Client: The target is a PqqD family protein from Bacillus, with this sequence: MNIKQPNIIRNIKLTESDDEGVLLDIENGTYYGLDEVGLDIWKLIEQKKGFDDILKIISETYNTSHYEVIRDIEIFLKELKNKGLISWS

The starting binder is a nanobody: QVQLVESGGGLVQAGGSLRLSCAASGFTDGGNIAYWYRQAPGKEREWVAAISPSGSLTEYADSVKGRFTISRDNAKNTVYLQMNSLKPEDTAVYYCYVYDDGDYWGQGTQVTVSA

Computed backbone of the complex, before any changes:
């Protein structure tokens, strides 16, 4: 297994506005706000990207080094897991 | 509870080498990014290196690129920092760090590089 493959485990609808996003859990009506970077990461999870690919793509998108974003991406993904929205495989 | 134990520090002459180890246990998630930081006397703690859970992606601070190598052995839950061509400026306490359900730091291992 490569680095933790995040997988969406809820029925989620994404709505975007002004470079931000909202995740709606259709079954229980809960929603979660996403800032610009969180929105980009969520879309990569929808595309089945693993952690290494997410790190690479986000670093390139924001013209920054892996180091400057690696911890923030790790924390974000683990928070999504703690909320029950994703699992690792 | 995540526990991190660093080892391998010591006194070495400039130009020498040391290998640090960070033995880890107690994770609530499988597979974490592992980081090395260091703190010299009178300075802020600074990042040194990071390694992805699989070991396939590594990153280094500019001050150590080409001299330090981070690696991991996931069967042993251990992360390493090979430090070559050591300079007096590398003198610091070296810490391993992971994020799991929160921030976890080891107690640190002293590296002293004499001129």
């Amino acid at each position: 297994m490569n680095i933790k493959q995040p997988n969406i485990i809820r029925n989620i609808k994404l709505t975007e506005s002004d470079d931000e996003g909202v995740l709606l859990d259709i079954e229980n009506g809960t929603y979660y706000g996403l800032d610009e970077v969180g929105l980009d990461i969520w879309k990569l999870i929808e595309q089945k990207k693993g952690f290494d690919d997410i790190l690479k793509i986000i670093s390139e998108t924001y013209n920054t080094s892996h180091y400057e974003v690696i911890r923030d991406i790790e924390i974000f993904l683990k928070e999504l897991k703690n909320k029950g929205l994703i699992s690792w495989s | 509870q995540v526990q991190l134990v660093e080892s391998g520090g010591g006194l070495v002459q400039a130009g020498g080498s040391l290998r640090l180890s960070c033995a880890a246990s107690g994770f609530t998630d499988g597979g974490n990014i592992a980081y090395w930081y260091r703190q010299a006397p009178g300075k802020e703690r600074e990042w040194v290196a990071a390694i992805s859970p699989s070991g396939s992606l590594t990153e280094y601070a500019d001050s150590v690129k080409g001299r330090f190598t981070i690696s991991r052995d996931n069967a042993k839950n251990t992360v390493y920092l090979q430090m070559n061509s050591l300079k007096p400026e590398d003198t610091a306490v070296y810490y391993c760090y992971v994020y799991d359900d929160g921030d976890y730091w080891g107690q640190g291992t002293q590296v002293t590089v004499s001129a």

How does it sit on the target?

Consultant: The structures and outcomes here are model predictions, so experiments might show something different. Numbering is sequential along each chain, not an antibody scheme.

The nanobody lies mainly against helices. In CDR1, I33 rests on target F51, I70 and E74, Y35 lies against I70 and R71 and hydrogen-bonds to E74, and D29 forms a salt bridge with K81. CDR2 reaches target I3, D52, L55 and H66, while framework W47 covers target Y67. In CDR3, Y97 and D103 hold target R71, and Y99 and D100 meet target K78.

Client: What happens with Y35->D in CDR1 and D103->L in CDR3?

Consultant: Predicted affinity decreases, so the starting design remains the current lead. The edits remove the ring lying on target I70 and R71 and the charge paired with R71. The variant has no reliable pose, and either loss could be responsible.

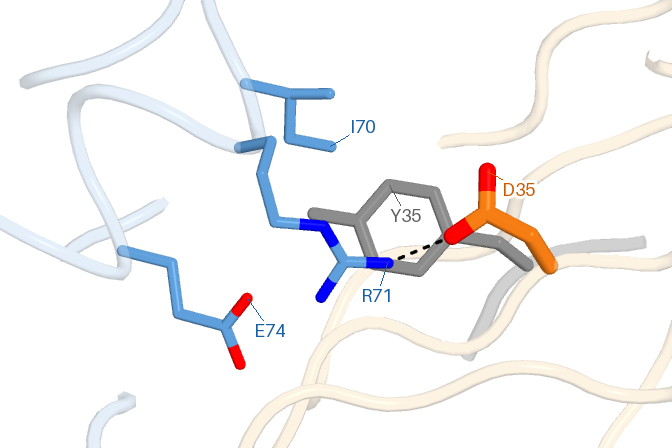
Y35->D beside target I70, R71 and E74, with the old side chain gray, the new one orange and target residues blue. Here and below, any dashes link polar atoms that lie close in one sampled model; the discussion ignores those that don't recur across predictions.

Client: And Y35->R alone?

Consultant: Computed binding goes down, and the edit is dropped. The model cannot place this variant with confidence. Arginine is long, but it probably cannot replace the ring's fit against target I70, and it would bring positive charge near R71.

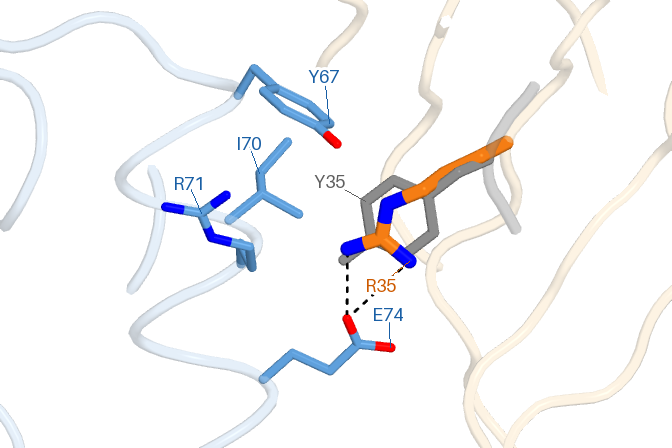
Y35->R with target Y67, I70, R71 and E74.

Client: How about I33->G in CDR1 with L57->I in CDR2?

Consultant: Predicted affinity increases greatly, and this becomes the current lead. G33 gives up isoleucine's packing but keeps the backbone hydrogen bond to target E74. I57 touches target D52, L55, K56 and H66, where leucine met only L55. Binder Y35 trades its bond to E74 for one to the target's Y67 backbone, while binder T28 and D29 pick up target K78 and W88, respectively. Less bulk at 33 may let the loops settle better, but the two edits share the credit.

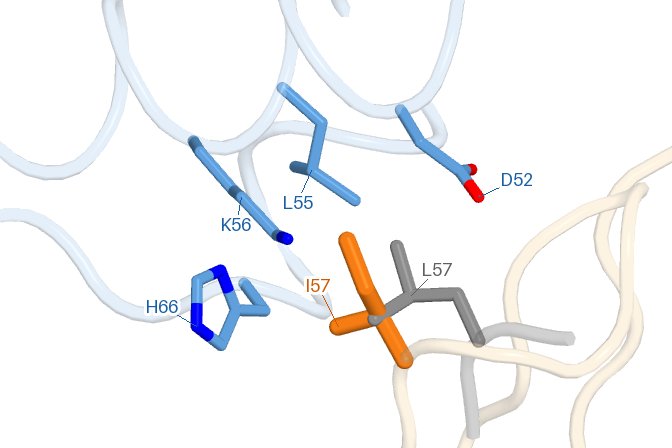
L57->I among target D52, L55, K56 and H66.

Client: What does G31->P in CDR1 do?

Consultant: Computed binding is about the same, so glycine stays. It only grazes target K4, whereas proline rests on F51 and W88. Meanwhile, binder D29 gains a salt bridge to target K4 and loses the one to K78. The gains and losses may cancel.

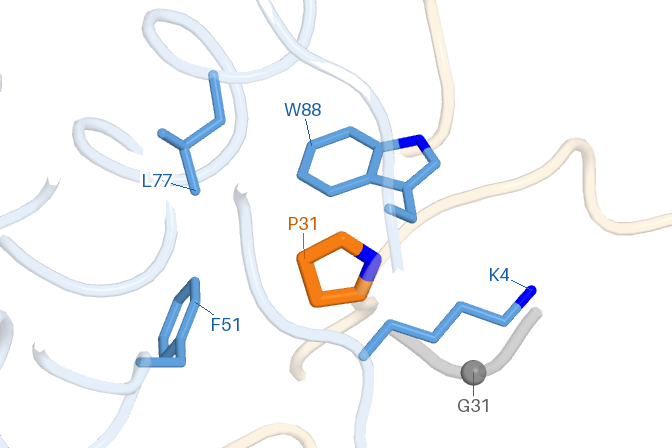
G31->P near target K4, F51, L77 and W88, with the old binder laid onto the new pose.

Client: What about S56->R in CDR2 plus Y99->M in CDR3?

Consultant: That pair brings a large decrease in predicted affinity and is set aside. R56 turns a hydrogen bond with target D52 into a salt bridge, and M99 keeps tyrosine's contacts with target E74 and I75 while adding K78. Elsewhere, however, binder Y97 lets go of target R71, and T28 loses its bond to K78. Those indirect losses may explain the result, though neither edit is isolated.

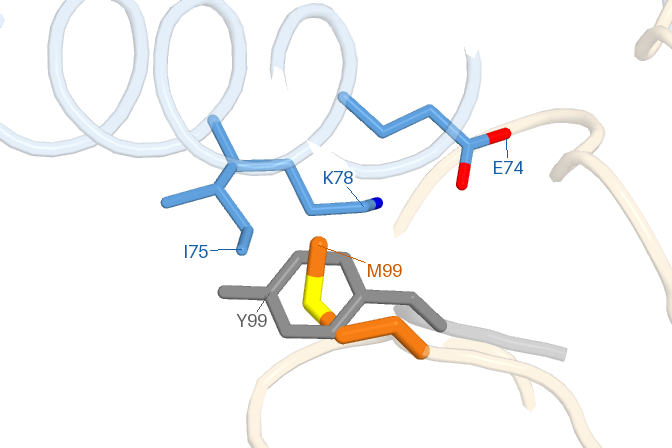
Y99->M against target E74, I75 and K78.

Client: Suppose the edits are A50->F in CDR2 and Y97->F in CDR3?

Consultant: Computed binding goes down sharply, and neither is kept. Position 50 moves its contact from target Y67 to L55 and I70. F97 lacks the hydroxyl that bonded to target R71 and hardly reaches that residue. Binder Y35 also loses its bonds to the target backbone. Added bulk, the missing hydroxyl or both could be at fault.

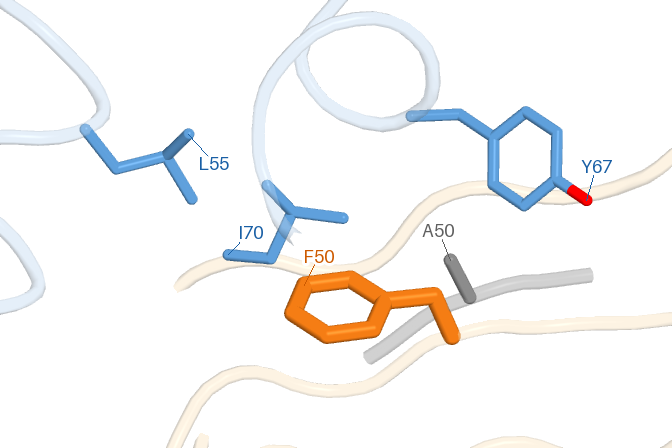
A50->F with target L55, Y67 and I70.

Client: How does S52->G in CDR2 fare?

Consultant: It decreases predicted affinity, so the current lead stands. The binder's serine hydrogen-bonds to the target's D52. Glycine has no side chain to do that and only brushes target I70, so it seems to surrender a contact with little in return.

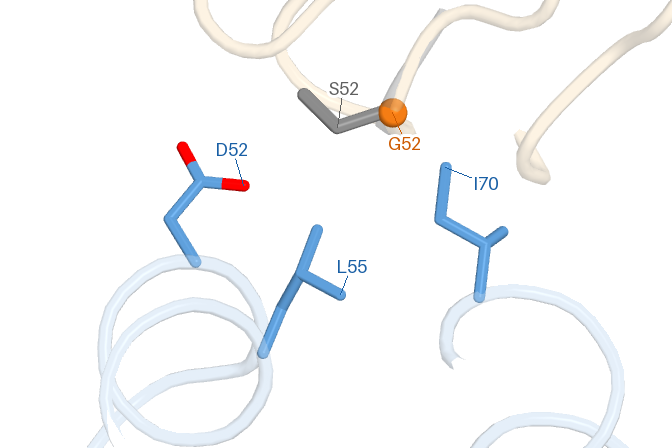
Binder S52->G near target D52, L55 and I70.

Client: And S52->H at the same position?

Consultant: Down goes computed binding, by a wide margin, and serine stays. No dependable pose emerges to show what replaces the bond to target D52. A plausible reading is that an imidazole ring is too large for this spot.

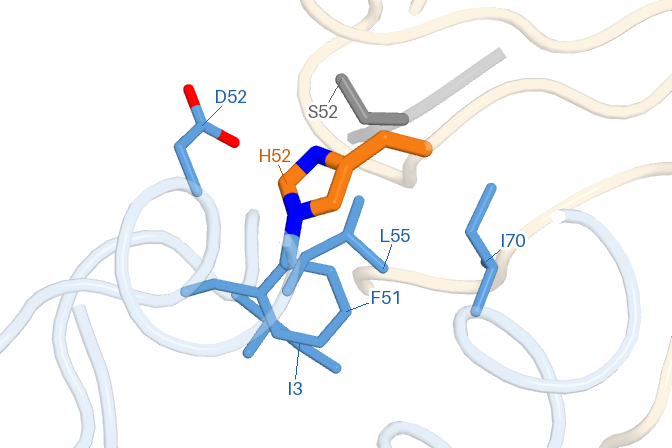
Binder S52->H with target I3, F51, D52, L55 and I70.

Client: What comes of N32->D in CDR1?

Consultant: Predicted affinity is essentially unchanged, and the edit is not carried forward. A hydrogen bond to target K4 becomes a salt bridge, but the new carboxylate also sits near target E74. Repulsion there may offset the attraction to lysine.

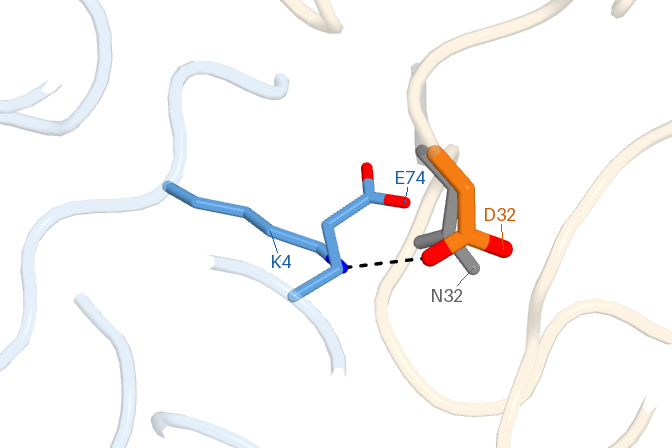
N32->D with target K4 and E74.

Client: What about S52->T in CDR2?

Consultant: Computed binding goes up, making this the current lead. Serine's main contact is its bond to target D52, while threonine's is packing against target I70. Threonine retains a hydroxyl and adds a methyl group, apparently enough to reach a hydrophobic neighbor without the crowding suspected for histidine.

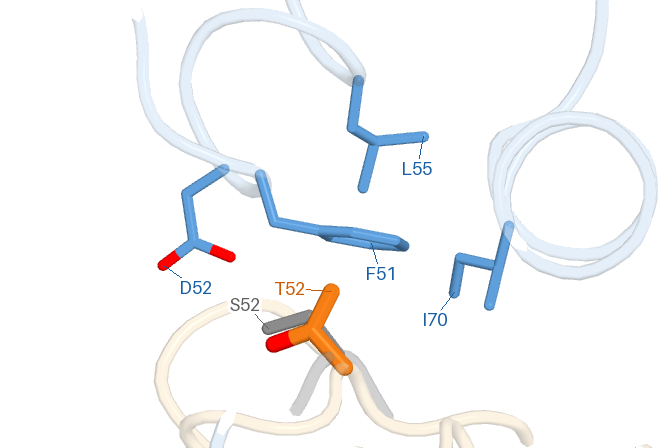
Binder S52->T among target F51, D52, L55 and I70.

Client: How do G33->F in CDR1 and I51->L in CDR2 do together?

Consultant: Predicted affinity decreases steeply, and both are discarded. F33 keeps the backbone bond to target E74 and adds packing on F51, I70 and E74, while binder residue 51 goes from a faint touch on I70 to no stable contact. The pose shifts, and binder Y35 loses its bonds to the backbone of target Y67 and R71. The new ring may be wedging the surfaces out of their better arrangement.

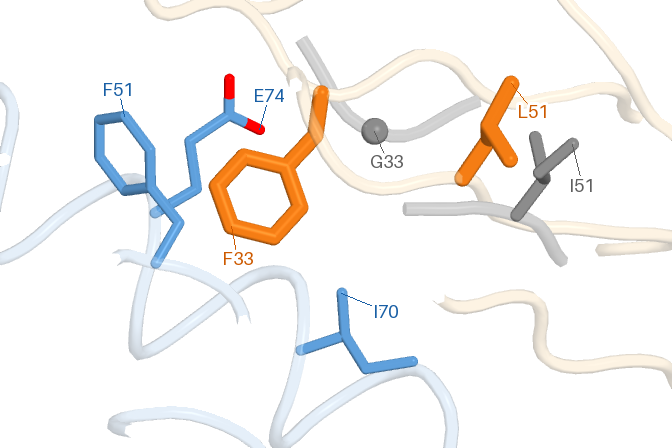
Binder G33->F and I51->L with target F51, I70 and E74.

Client: And D29->N in CDR1?

Consultant: With that edit computed binding goes down, so aspartate stays. D29 forms salt bridges with target K78 and K81 and hydrogen-bonds to W88, whereas asparagine scarcely reaches any of them. Since the two side chains are similar in size, the negative charge is probably what matters.

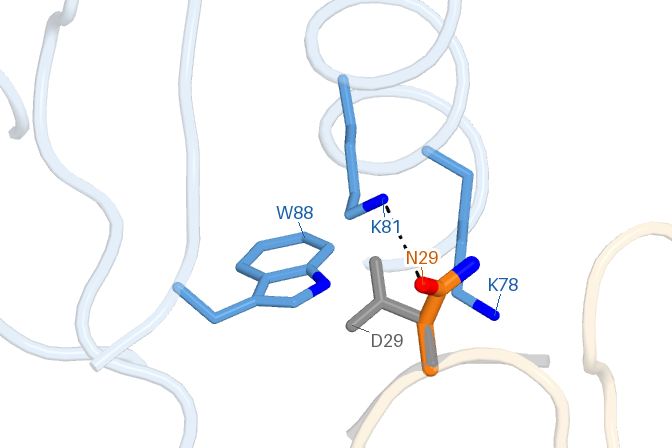
D29->N beside target K78, K81 and W88.

Client: What does Y99->A in CDR3 give?

Consultant: A decrease in predicted affinity, which leaves the current lead in place. Tyrosine lies across target E74 and I75, and alanine makes only glancing contact there. A methyl group seems too small to cover this stretch of helix.

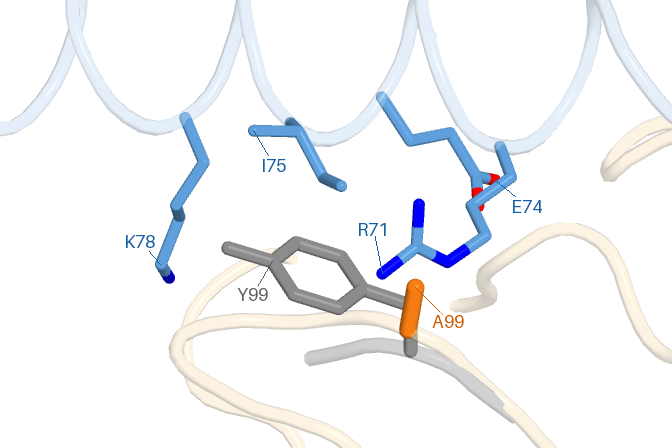
Y99->A with target R71, E74, I75 and K78.

Client: What if CDR1 takes both G33->R and Y35->N?

Consultant: Computed binding goes far down, and the variant is dropped. Its pose is too uncertain to read. In the current lead, G33 bonds to target E74 through its backbone, and Y35 lies on Y67 and I70. Arginine may crowd the first site, and asparagine may fall short at the second.

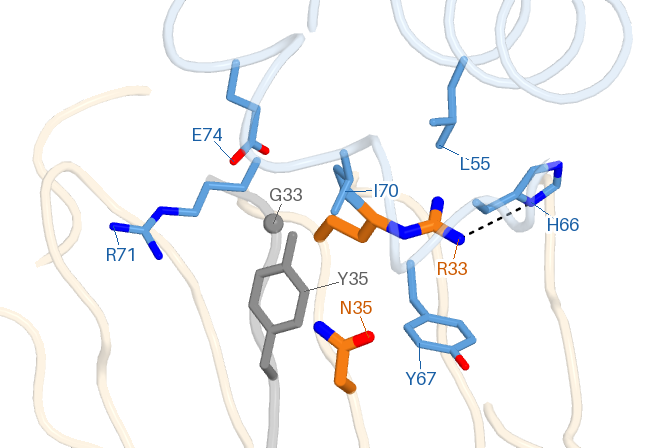
G33->R and Y35->N with target L55, H66, Y67, I70, R71 and E74.

Client: How about N32->R in CDR1 with E59->L in CDR2?

Consultant: Predicted affinity decreases, so neither is adopted. N32 has little contact in the current lead, while R32 leans on target E74 but puts positive charge near K78. E59 lies against target S65 and H66 and bonds to the backbone of H66 and Y67. Leucine's side chain cannot make such bonds and simply touches Y67. Both repulsion and lost bonding are plausible costs.

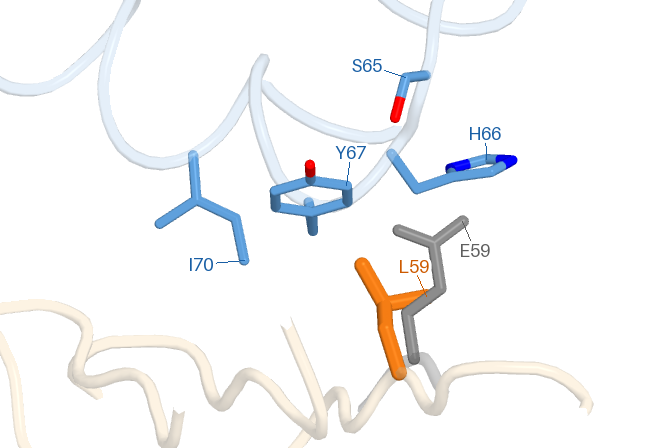
E59->L near target S65, H66, Y67 and I70.

Client: And G30->P with G33->I, both in CDR1?

Consultant: Computed binding goes down heavily, and both glycines stay. Proline settles on target W88, which glycine only skims, and I33 regains its packing on target F51, I70 and E74. Yet binder Y35 loses its bonds to the target backbone, as in the F33 variant. That again suggests bulk at 33 is costly, although proline's rigidity could contribute.

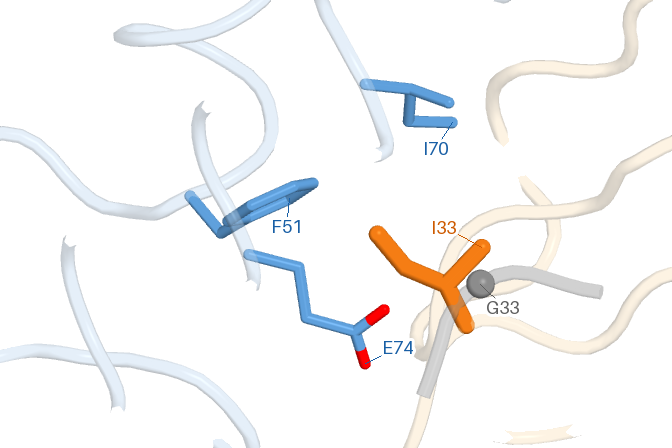
G33->I against target F51, I70 and E74.

Client: What happens with Y35->M in CDR1 and T52->D in CDR2?

Consultant: There is a large decrease in predicted affinity, and the current lead holds. With no trustworthy pose, the reasons are inferences. Methionine lacks the hydroxyl that tyrosine offers the target backbone. Aspartate replaces a threonine resting on target I70 and would put negative charge near the target's own D52.

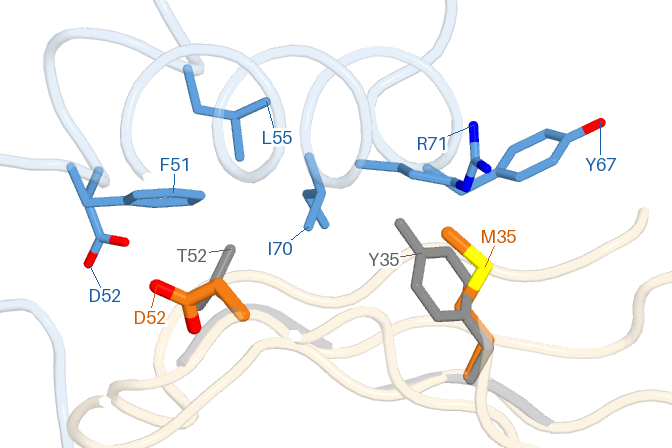
Binder Y35->M and T52->D laid onto the earlier design's pose, with target F51, D52, L55, Y67, I70 and R71.

Client: What about P53->L with S56->R, both in CDR2?

Consultant: Predicted affinity increases, and the variant becomes the current lead. L53 lies against target K4, where proline met I3 and F51. R56 replaces serine's hydrogen bond to target D52 with a salt bridge. Binder G31 and N32 gain hydrogen bonds to K4, though D100 loses its bridge to target K78. S56->R also appears in the unfavorable pair with Y99->M, so its own contribution remains uncertain.

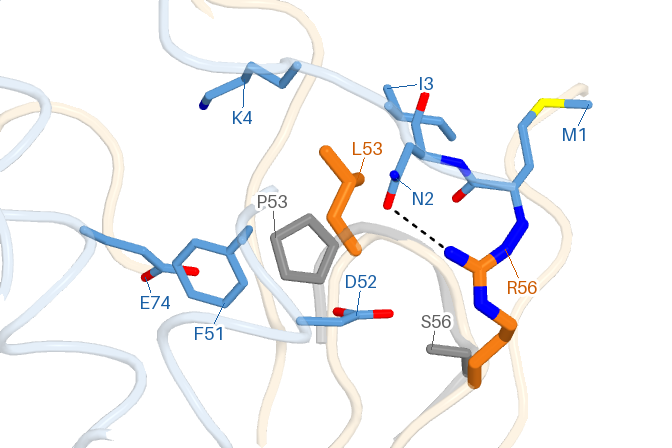
P53->L and S56->R with target residues including I3, K4, F51 and D52.

Client: Which design comes out best overall?

Consultant: That one, with predicted affinity far above the start and a confidently modelled interface. It carries I33->G, S52->T, P53->L, S56->R and L57->I, giving this sequence: QVQLVESGGGLVQAGGSLRLSCAASGFTDGGNGAYWYRQAPGKEREWVAAITLSGRITEYADSVKGRFTISRDNAKNTVYLQMNSLKPEDTAVYYCYVYDDGDYWGQGTQVTVSA

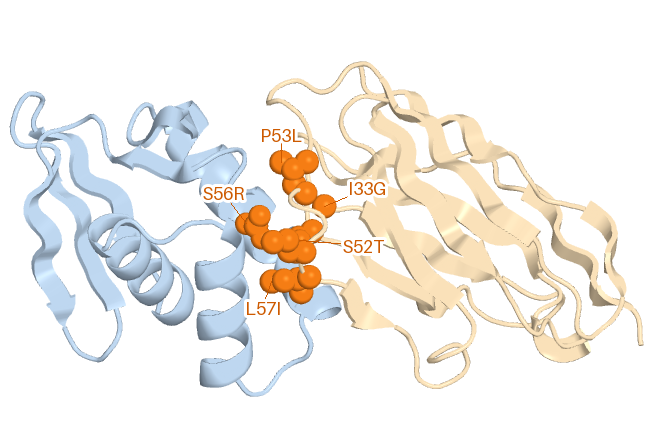
The whole final complex, with the target pale blue, the binder pale orange and side chains that differ from the start as orange spheres.

Client: So what does this target want from a binder?

Consultant: The predictions favor a close fit along the target helix bearing Y67, I70, R71 and E74. On the binder, that means tyrosine at 35 to pack and bond to the target backbone, a small threonine at 52 against I70, and probably glycine at 33, although that position never changes alone.

Around this core, they favor a negative charge at binder 29 for target K78 and K81, and a broad side chain such as tyrosine at 99 over target E74 and I75. Paired edits give less direct support for the binder's hydrophobic L53 and I57, positive R56 facing target D52, E59 bonding to the target backbone, and Y97 holding target R71 alongside D103.

They argue against replacing binder Y35, neutralizing D29, trimming 52 to glycine or 99 to alanine, and adding large side chains at 52 or, with less certainty, at 33 and 50. Extra local contact is best judged by what it does to the rest of the interface, since several variants gain some while computed binding goes down.